Engineer: The target is the conjugative transfer protein MobI(A/C) from Celeribacter.

Target sequence: MSEHETRKKYITFEDLAYGYEDYLKRNFIHIESVLIEHAETLHGQAIDHLSIYRSRDLPAVNLGIVLRIRNDTLGPRIDWVRFKGKSRVRDGLRFTPTEPIKARGKYQYNSNIFQKFPDDIRVPLIKIEQQLAVIRFRTARLAALRDLCRQKSTYLPKE

Starting minibinder: MFEELREFVEEYRDELTEEKKAIALAMLLVGLLNAFIKGDEDFEEQAEFVAEQAKELGNEEAVKIVEELVEAFKENPDDIVFEEFRKFAESIKD

Structure prediction before any mutation:
Amino acid sequence: MSEHETRKKYITFEDLAYGYEDYLKRNFIHIESVLIEHAETLHGQAIDHLSIYRSRDLPAVNLGIVLRIRNDTLGPRIDWVRFKGKSRVRDGLRFTPTEPIKARGKYQYNSNIFQKFPDDIRVPLIKIEQQLAVIRFRTARLAALRDLCRQKSTYLPKE
Amino acid sequence: MFEELREFVEEYRDELTEEKKAIALAMLLVGLLNAFIKGDEDFEEQAEFVAEQAKELGNEEAVKIVEELVEAFKENPDDIVFEEFRKFAESIKD
Repeated sequence: MSEHETRKKYITFEDLAYGYEDYLKRNFIHIESVLIEHAETLHGQAIDHLSIYRSRDLPAVNLGIVLRIRNDTLGPRIDWVRFKGKSRVRDGLRFTPTEPIKARGKYQYNSNIFQKFPDDIRVPLIKIEQQLAVIRFRTARLAALRDLCRQKSTYLPKE
Repeated sequence: MFEELREFVEEYRDELTEEKKAIALAMLLVGLLNAFIKGDEDFEEQAEFVAEQAKELGNEEAVKIVEELVEAFKENPDDIVFEEFRKFAESIKD
């Protein structure tokens, strides 16, 4: 017969015991890294658009974006924020305290947070937020799968 | 790999212990999420198979996860946004 049977029935009962640990670990790591890298790219693009607006001599629009990646949570956390108070220096780094904006839904922000920008800033920021919403949804699904696998200890090794 | 695991489960269904079926289900679920993120053209067919395995084991939580993924796949927020994510994911693969 043909080449399509060269690896016929290569998965064995023993492969289920060894294969699932490596398969799950690699796929969780890979999917999470894709989500993080995409979020980092979009965060940088949003910062660039905000910086372009701030370089204009126009009234300030109180909007920022923060990306957090923590060891104790899965995937990226991306929040649109309002600045609260003046910038400060801590540990050699300049920062401005922020106050989170409440999202309209579970995964997305209302586009009216961008309404004070001219269209050449506002439209790209809306497109960026649409993509961030997808990342938030996919991150939530990945976390739900991880939690399901942990609750059924026979699916994933502890650690 | 998803297809090889699917074929194995289908062929040896009556010989797999309940524990082995649960392990296979976990592997299929992660594979399905990967297909969802990539926008795989076979996603819906894969989802049907995974849901069938979850139902056989009485794993209602897994069935719910699959159903949520299928609903989200059909209601993609934007074909362009989904396509851009898929292209980005492929550009950083090893």

All structures and binding outcomes here are computed predictions, not measurements.

Does the binder edit Met27Phe outperform the starting design?

Analyst: No, it is predicted to underperform. Met27, in the binder's second helix, lies against target Gly19, Tyr20 and Tyr23. With phenylalanine, no reliable bound arrangement emerges. A rigid ring may fit there less well than flexible methionine.

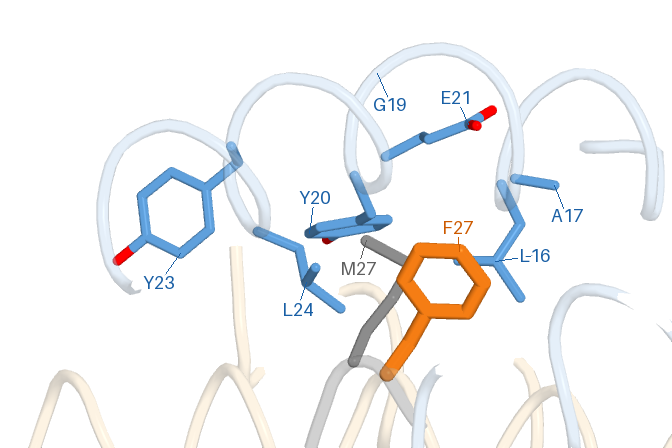
Met27Phe, old side chain gray and new orange, with target Gly19, Tyr20 and Tyr23 in blue. These views use one predicted model apiece and draw its polar contacts as dashes; a bond that most other predictions lack is treated as absent in the text.

Engineer: Do Glu11Asn and Phe36Arg together cost us any predicted binding?

Analyst: Yes, predicted binding falls. Binder Glu11, in helix 1, has no steady target contact, while Phe36, in helix 2, meets target Phe137. Losing that aromatic pairing may hurt, but the variant's placement is uncertain and neither edit is isolated.

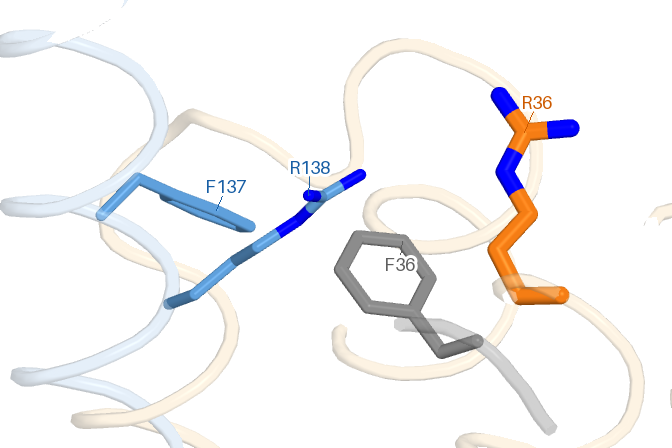
Phe36Arg, overlaid on the earlier pose, with target Phe137 and Arg138.

Engineer: Lys20Glu: good idea or bad?

Analyst: Bad; modelled binding drops. Lys20, in helix 2, rests on target Leu16, presumably through its hydrocarbon stretch. Shorter, negatively charged glutamate may suit that greasy neighbor less, though no dependable pose confirms it.

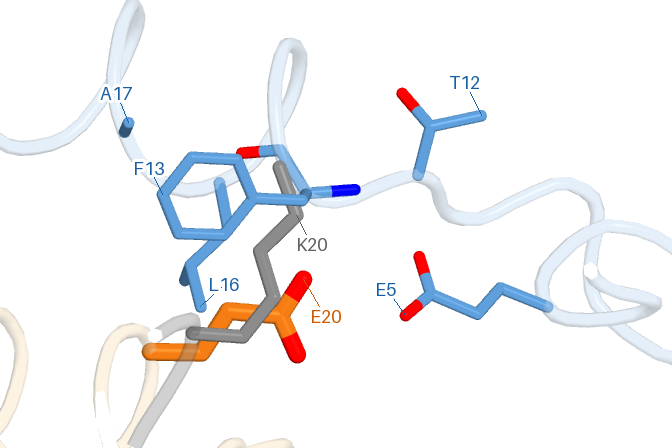
Lys20Glu with target Phe13, Leu16 and Ala17.

Engineer: Were the binder to carry Ala62Phe, how would it fare?

Analyst: Likely worse, by prediction. Ala62, in helix 4, only grazes target Leu148. The variant has no clear binding position; perhaps there is no room for a ring.

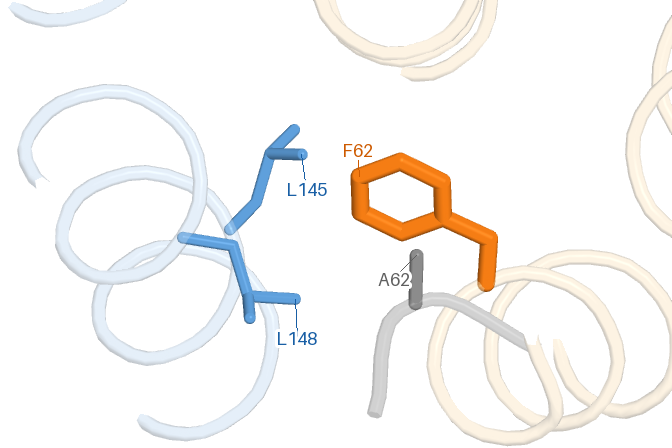
Ala62Phe with target Leu145 and Leu148.

Engineer: What's the verdict on Met27Arg with Glu68Val?

Analyst: Unfavorable: weaker predicted binding. A charge replaces the methionine beside target Tyr20 and Tyr23, and valine cannot keep helix 4's salt bridge to target Arg141. Either could be responsible, and the new contacts are uncertain.

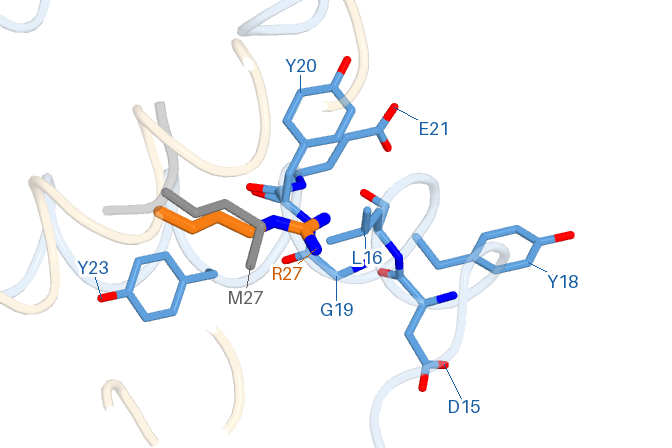
Met27Arg, overlaid on the earlier pose, with target Gly19, Tyr20 and Tyr23.

Engineer: Would one expect Ile23Asn to bind less well than the starting design?

Analyst: No, better binding is expected, making it the best design so far. Ile23, in helix 2, touches target Leu16 and Tyr20. Asparagine keeps the Tyr20 contact and hydrogen-bonds to Leu16's backbone, which isoleucine's side chain cannot do. That may seat the helix better: binder Ala24 now meets target Leu16, and binder Glu15 reaches target Phe13.

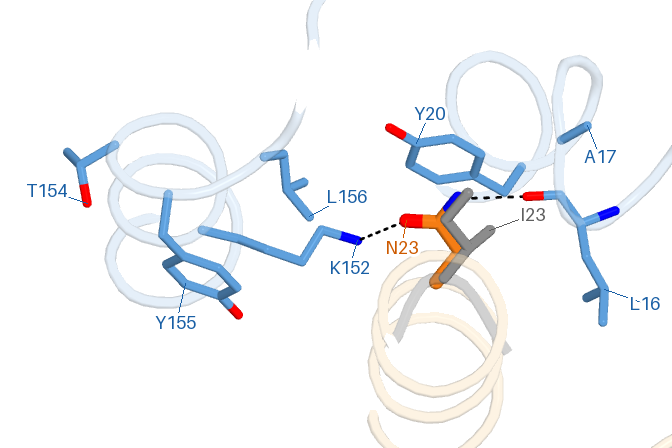
Ile23Asn with target Leu16, Tyr20 and Lys152.

Engineer: With Asn23 carried forward, does Met27Arg alone outperform the best design so far?

Analyst: No, it is predicted to underperform by a wide margin. Methionine nestles against target Tyr20 and Tyr23, whereas arginine yields no trustworthy pose. This aromatic patch seems to prefer a flexible, uncharged partner.

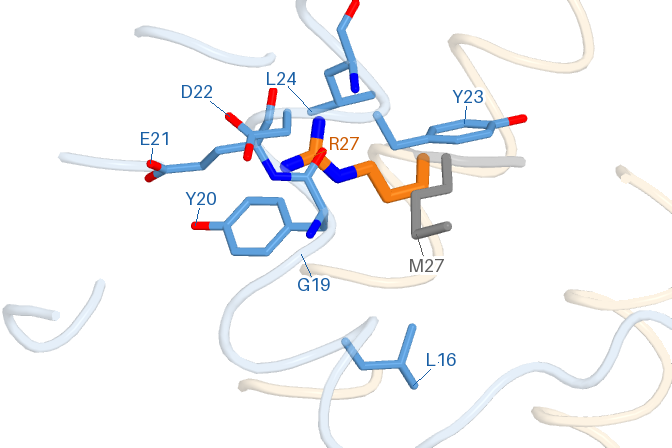
Met27Arg, overlaid on the earlier pose, with target Tyr20, Tyr23 and Leu24.

Engineer: Does Lys20Leu cost us anything?

Analyst: No, it gains predicted binding and is kept. Lysine here contacts target Phe13 and Leu16; leucine contacts Leu16 and Ala17, plausibly covering this nonpolar surface without bringing a charge along. Elsewhere, binder Phe85 trades target Leu35 for Gln131, and binder Val81 leaves target Val134.

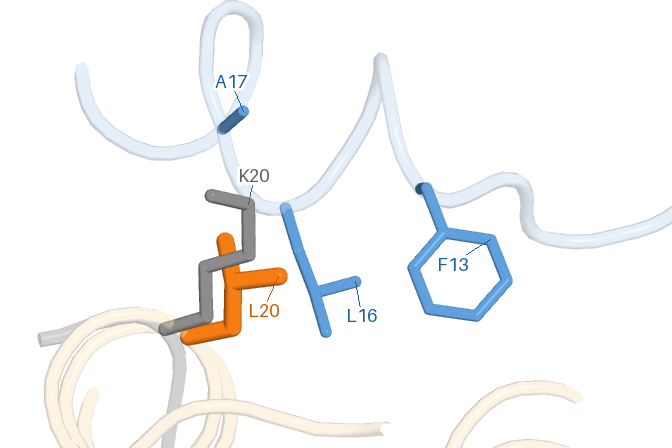
Lys20Leu with target Phe13, Leu16 and Ala17.

Engineer: Ile80Val plus Phe85Leu: good idea or bad?

Analyst: Good; computed affinity rises, and both helix 5 edits carry forward. Position 80 has no steady target contact before or after. Leu85 keeps target His38, Gln131, Val134 and Arg138 but gives up Ile135, while binder Val81 gains target Gln130. Smaller side chains may let the helix settle better, though neither edit can take sole credit.

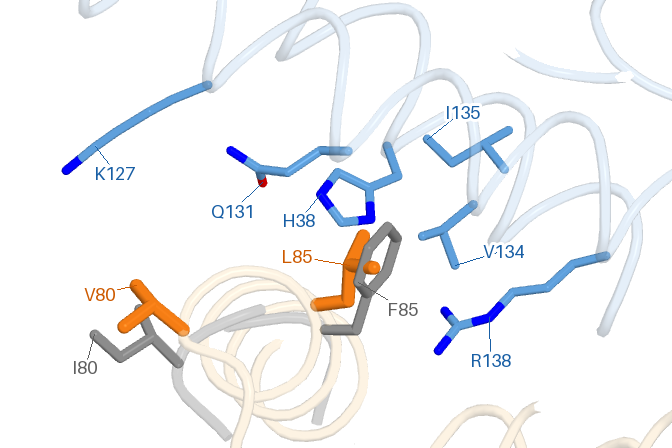
Phe85Leu and Ile80Val with target His38, Gln131, Val134 and Arg138.

Engineer: How would Glu19Val fare against the best design so far?

Analyst: Far worse, the prediction says. Glu19, in helix 2, brushes target Lys152 and Leu156. Valine sits against Leu156, and distant binder Phe88 loses target Thr41. Removing a negative charge near Lys152 might matter, but the contacts don't explain so large a drop.

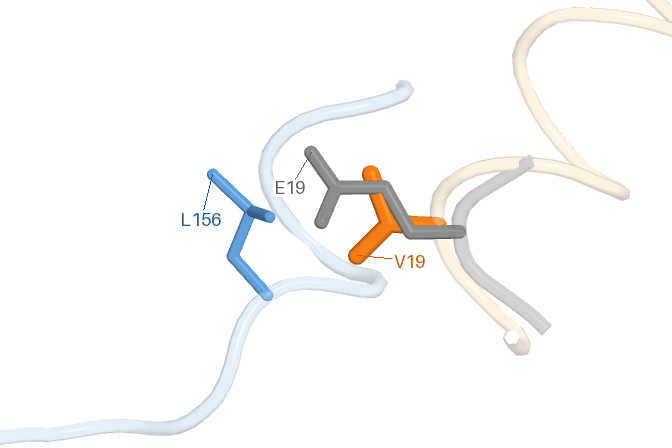
Glu19Val with target Leu156.

Engineer: What's the verdict on Met27Arg in the current design?

Analyst: Unfavorable: much weaker predicted binding. Methionine's fit against target Tyr20 and Tyr23 again gives way to an unresolved pose, suggesting the gains elsewhere cannot compensate.

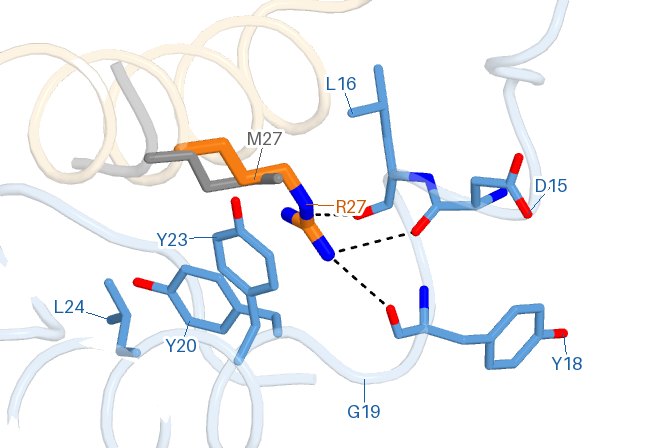
Met27Arg with target Leu16, Tyr20 and Tyr23.

Engineer: Is the Phe88Tyr candidate predicted to bind less well than the best design so far?

Analyst: Yes, far weaker binding is predicted. Phe88, in helix 5, lies across target Glu37, His38 and Thr41; tyrosine merely skims Thr41. Binder Leu85 also loses target Gln131 and Val134, and binder Ile92 loses target Glu37, although binder Ala22 gains target Tyr155. The added hydroxyl may push helix 5 out of position.

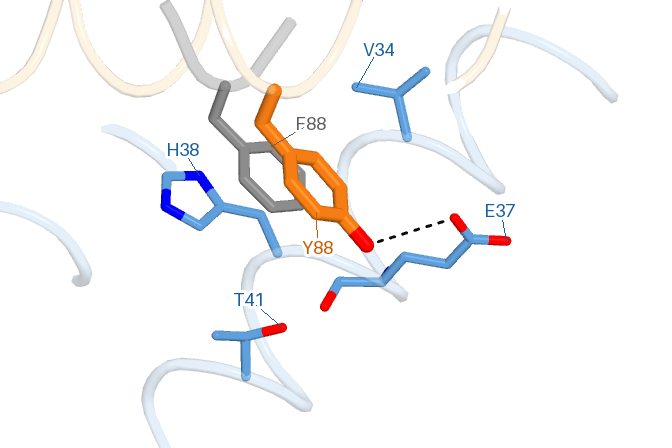
Phe88Tyr with target Glu37, His38 and Thr41.

Engineer: Is it correct to say Leu5Ile outperforms the best design so far?

Analyst: No, predicted performance is on par, so Leu5 stays. In helix 1, it lightly touches target Ile11 and Leu16. Isoleucine engages Ile11 more fully, while binder Glu15 loses target Phe13. These small shifts may cancel.

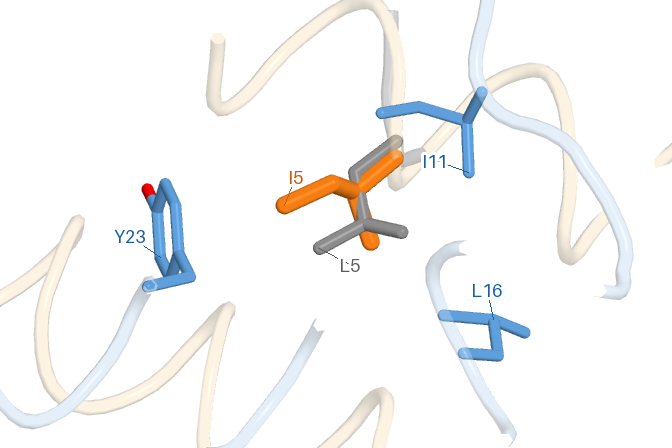
Leu5Ile with target Ile11, Leu16 and Tyr23.

Engineer: Does Asn34Ala cost us any modelled binding?

Analyst: Yes, a large loss is predicted. Asn34, in helix 2, just reaches target His30 and Ile31; alanine grazes only Ile31. Binder Glu68, Val81 and Leu85 lose their packing against target Arg141, Gln130 and Gln131, respectively. Asparagine may support the interface indirectly, since its own faint contacts hardly explain this.

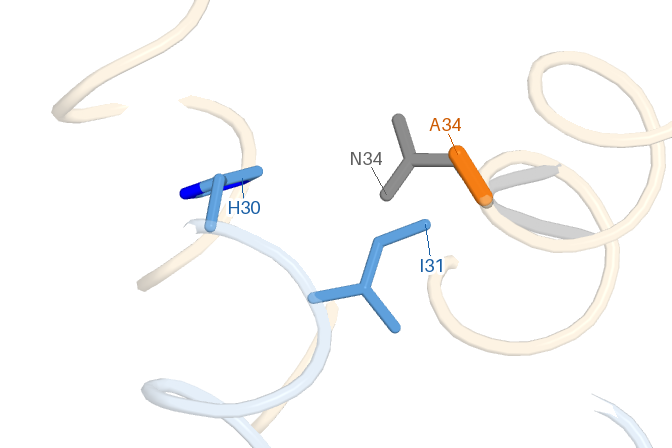
Asn34Ala with target His30 and Ile31.

Engineer: Leu20Ser with Glu84Ile: good idea or bad?

Analyst: Bad; modelled binding drops sharply. Binder Leu20 now covers target Phe13, Leu16 and Ala17, whereas Glu84, in helix 5, scarcely meets target Gln131. Small, polar serine probably leaves the nonpolar patch uncovered, but with paired edits and no settled pose, the cause remains open.

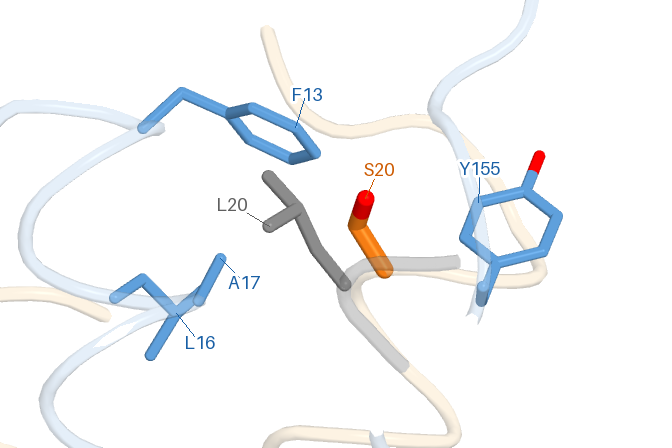
Leu20Ser with target Phe13, Leu16 and Ala17.

Engineer: Were the binder to carry Leu29Ala, how would it fare?

Analyst: It is expected to fare far worse. Leu29, in helix 2, presses against target Leu145, which alanine hardly reaches. Binder Leu33 loses target Ile31, and binder Ile65 moves from target Ala144 and Leu145 to Leu148. Binder Phe82 gains target Phe137, but the shorter side chain probably leaves a gap in a hydrophobic cluster.

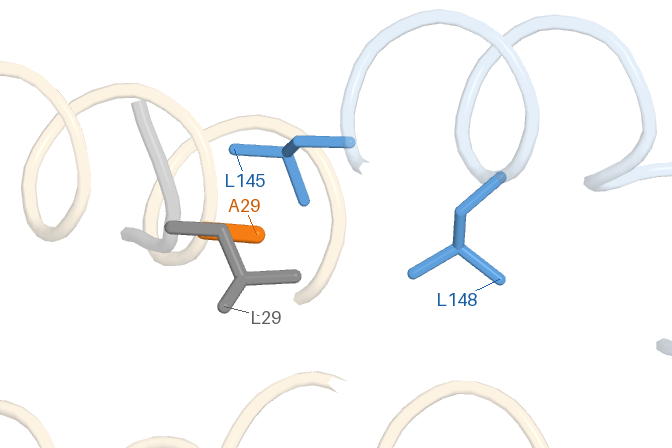
Leu29Ala with target Leu145 and Leu148.

Engineer: Which design is best overall?

Analyst: The one carrying Lys20Leu, Ile23Asn, Ile80Val and Phe85Leu. It is predicted to bind far better than the start, with a confidently modelled interface.

Final sequence: MFEELREFVEEYRDELTEELKANALAMLLVGLLNAFIKGDEDFEEQAEFVAEQAKELGNEEAVKIVEELVEAFKENPDDVVFEELRKFAESIKD

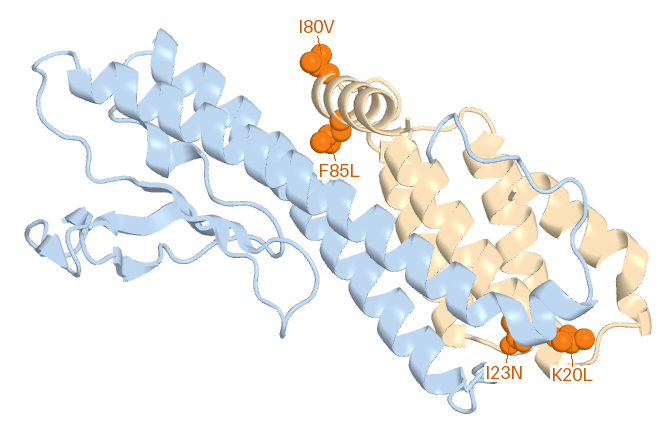
The final complex, target pale blue and binder pale orange, with side chains that differ from the start as orange spheres.

Engineer: What does this target want from a binder?

Analyst: The predictions favor a largely nonpolar face with a few well-placed polar groups. On binder helix 2, that means leucine at 20 for target Phe13, Leu16 and Ala17, flexible methionine at 27 for target Tyr20 and Tyr23, and leucine at 29 for target Leu145. Asparagine at 23 hydrogen-bonds to the backbone of target Leu16 and, in the final model, to target Lys152.

On helix 5, they favor phenylalanine at 88 against target Glu37, His38 and Thr41, and leucine at 85 together with valine at 80. The final model also retains binder Phe36 on target Phe137 and binder Glu68's salt bridge to target Arg141, though neither is tested alone.

The predictions argue against arginine or phenylalanine at binder position 27, glutamate and possibly serine at 20, a bulky ring at 62, a hydroxyl on the ring at 88, and trimming 29 to alanine. They also favor keeping binder Glu19 and Asn34: a faint contact does not make a residue safe to replace.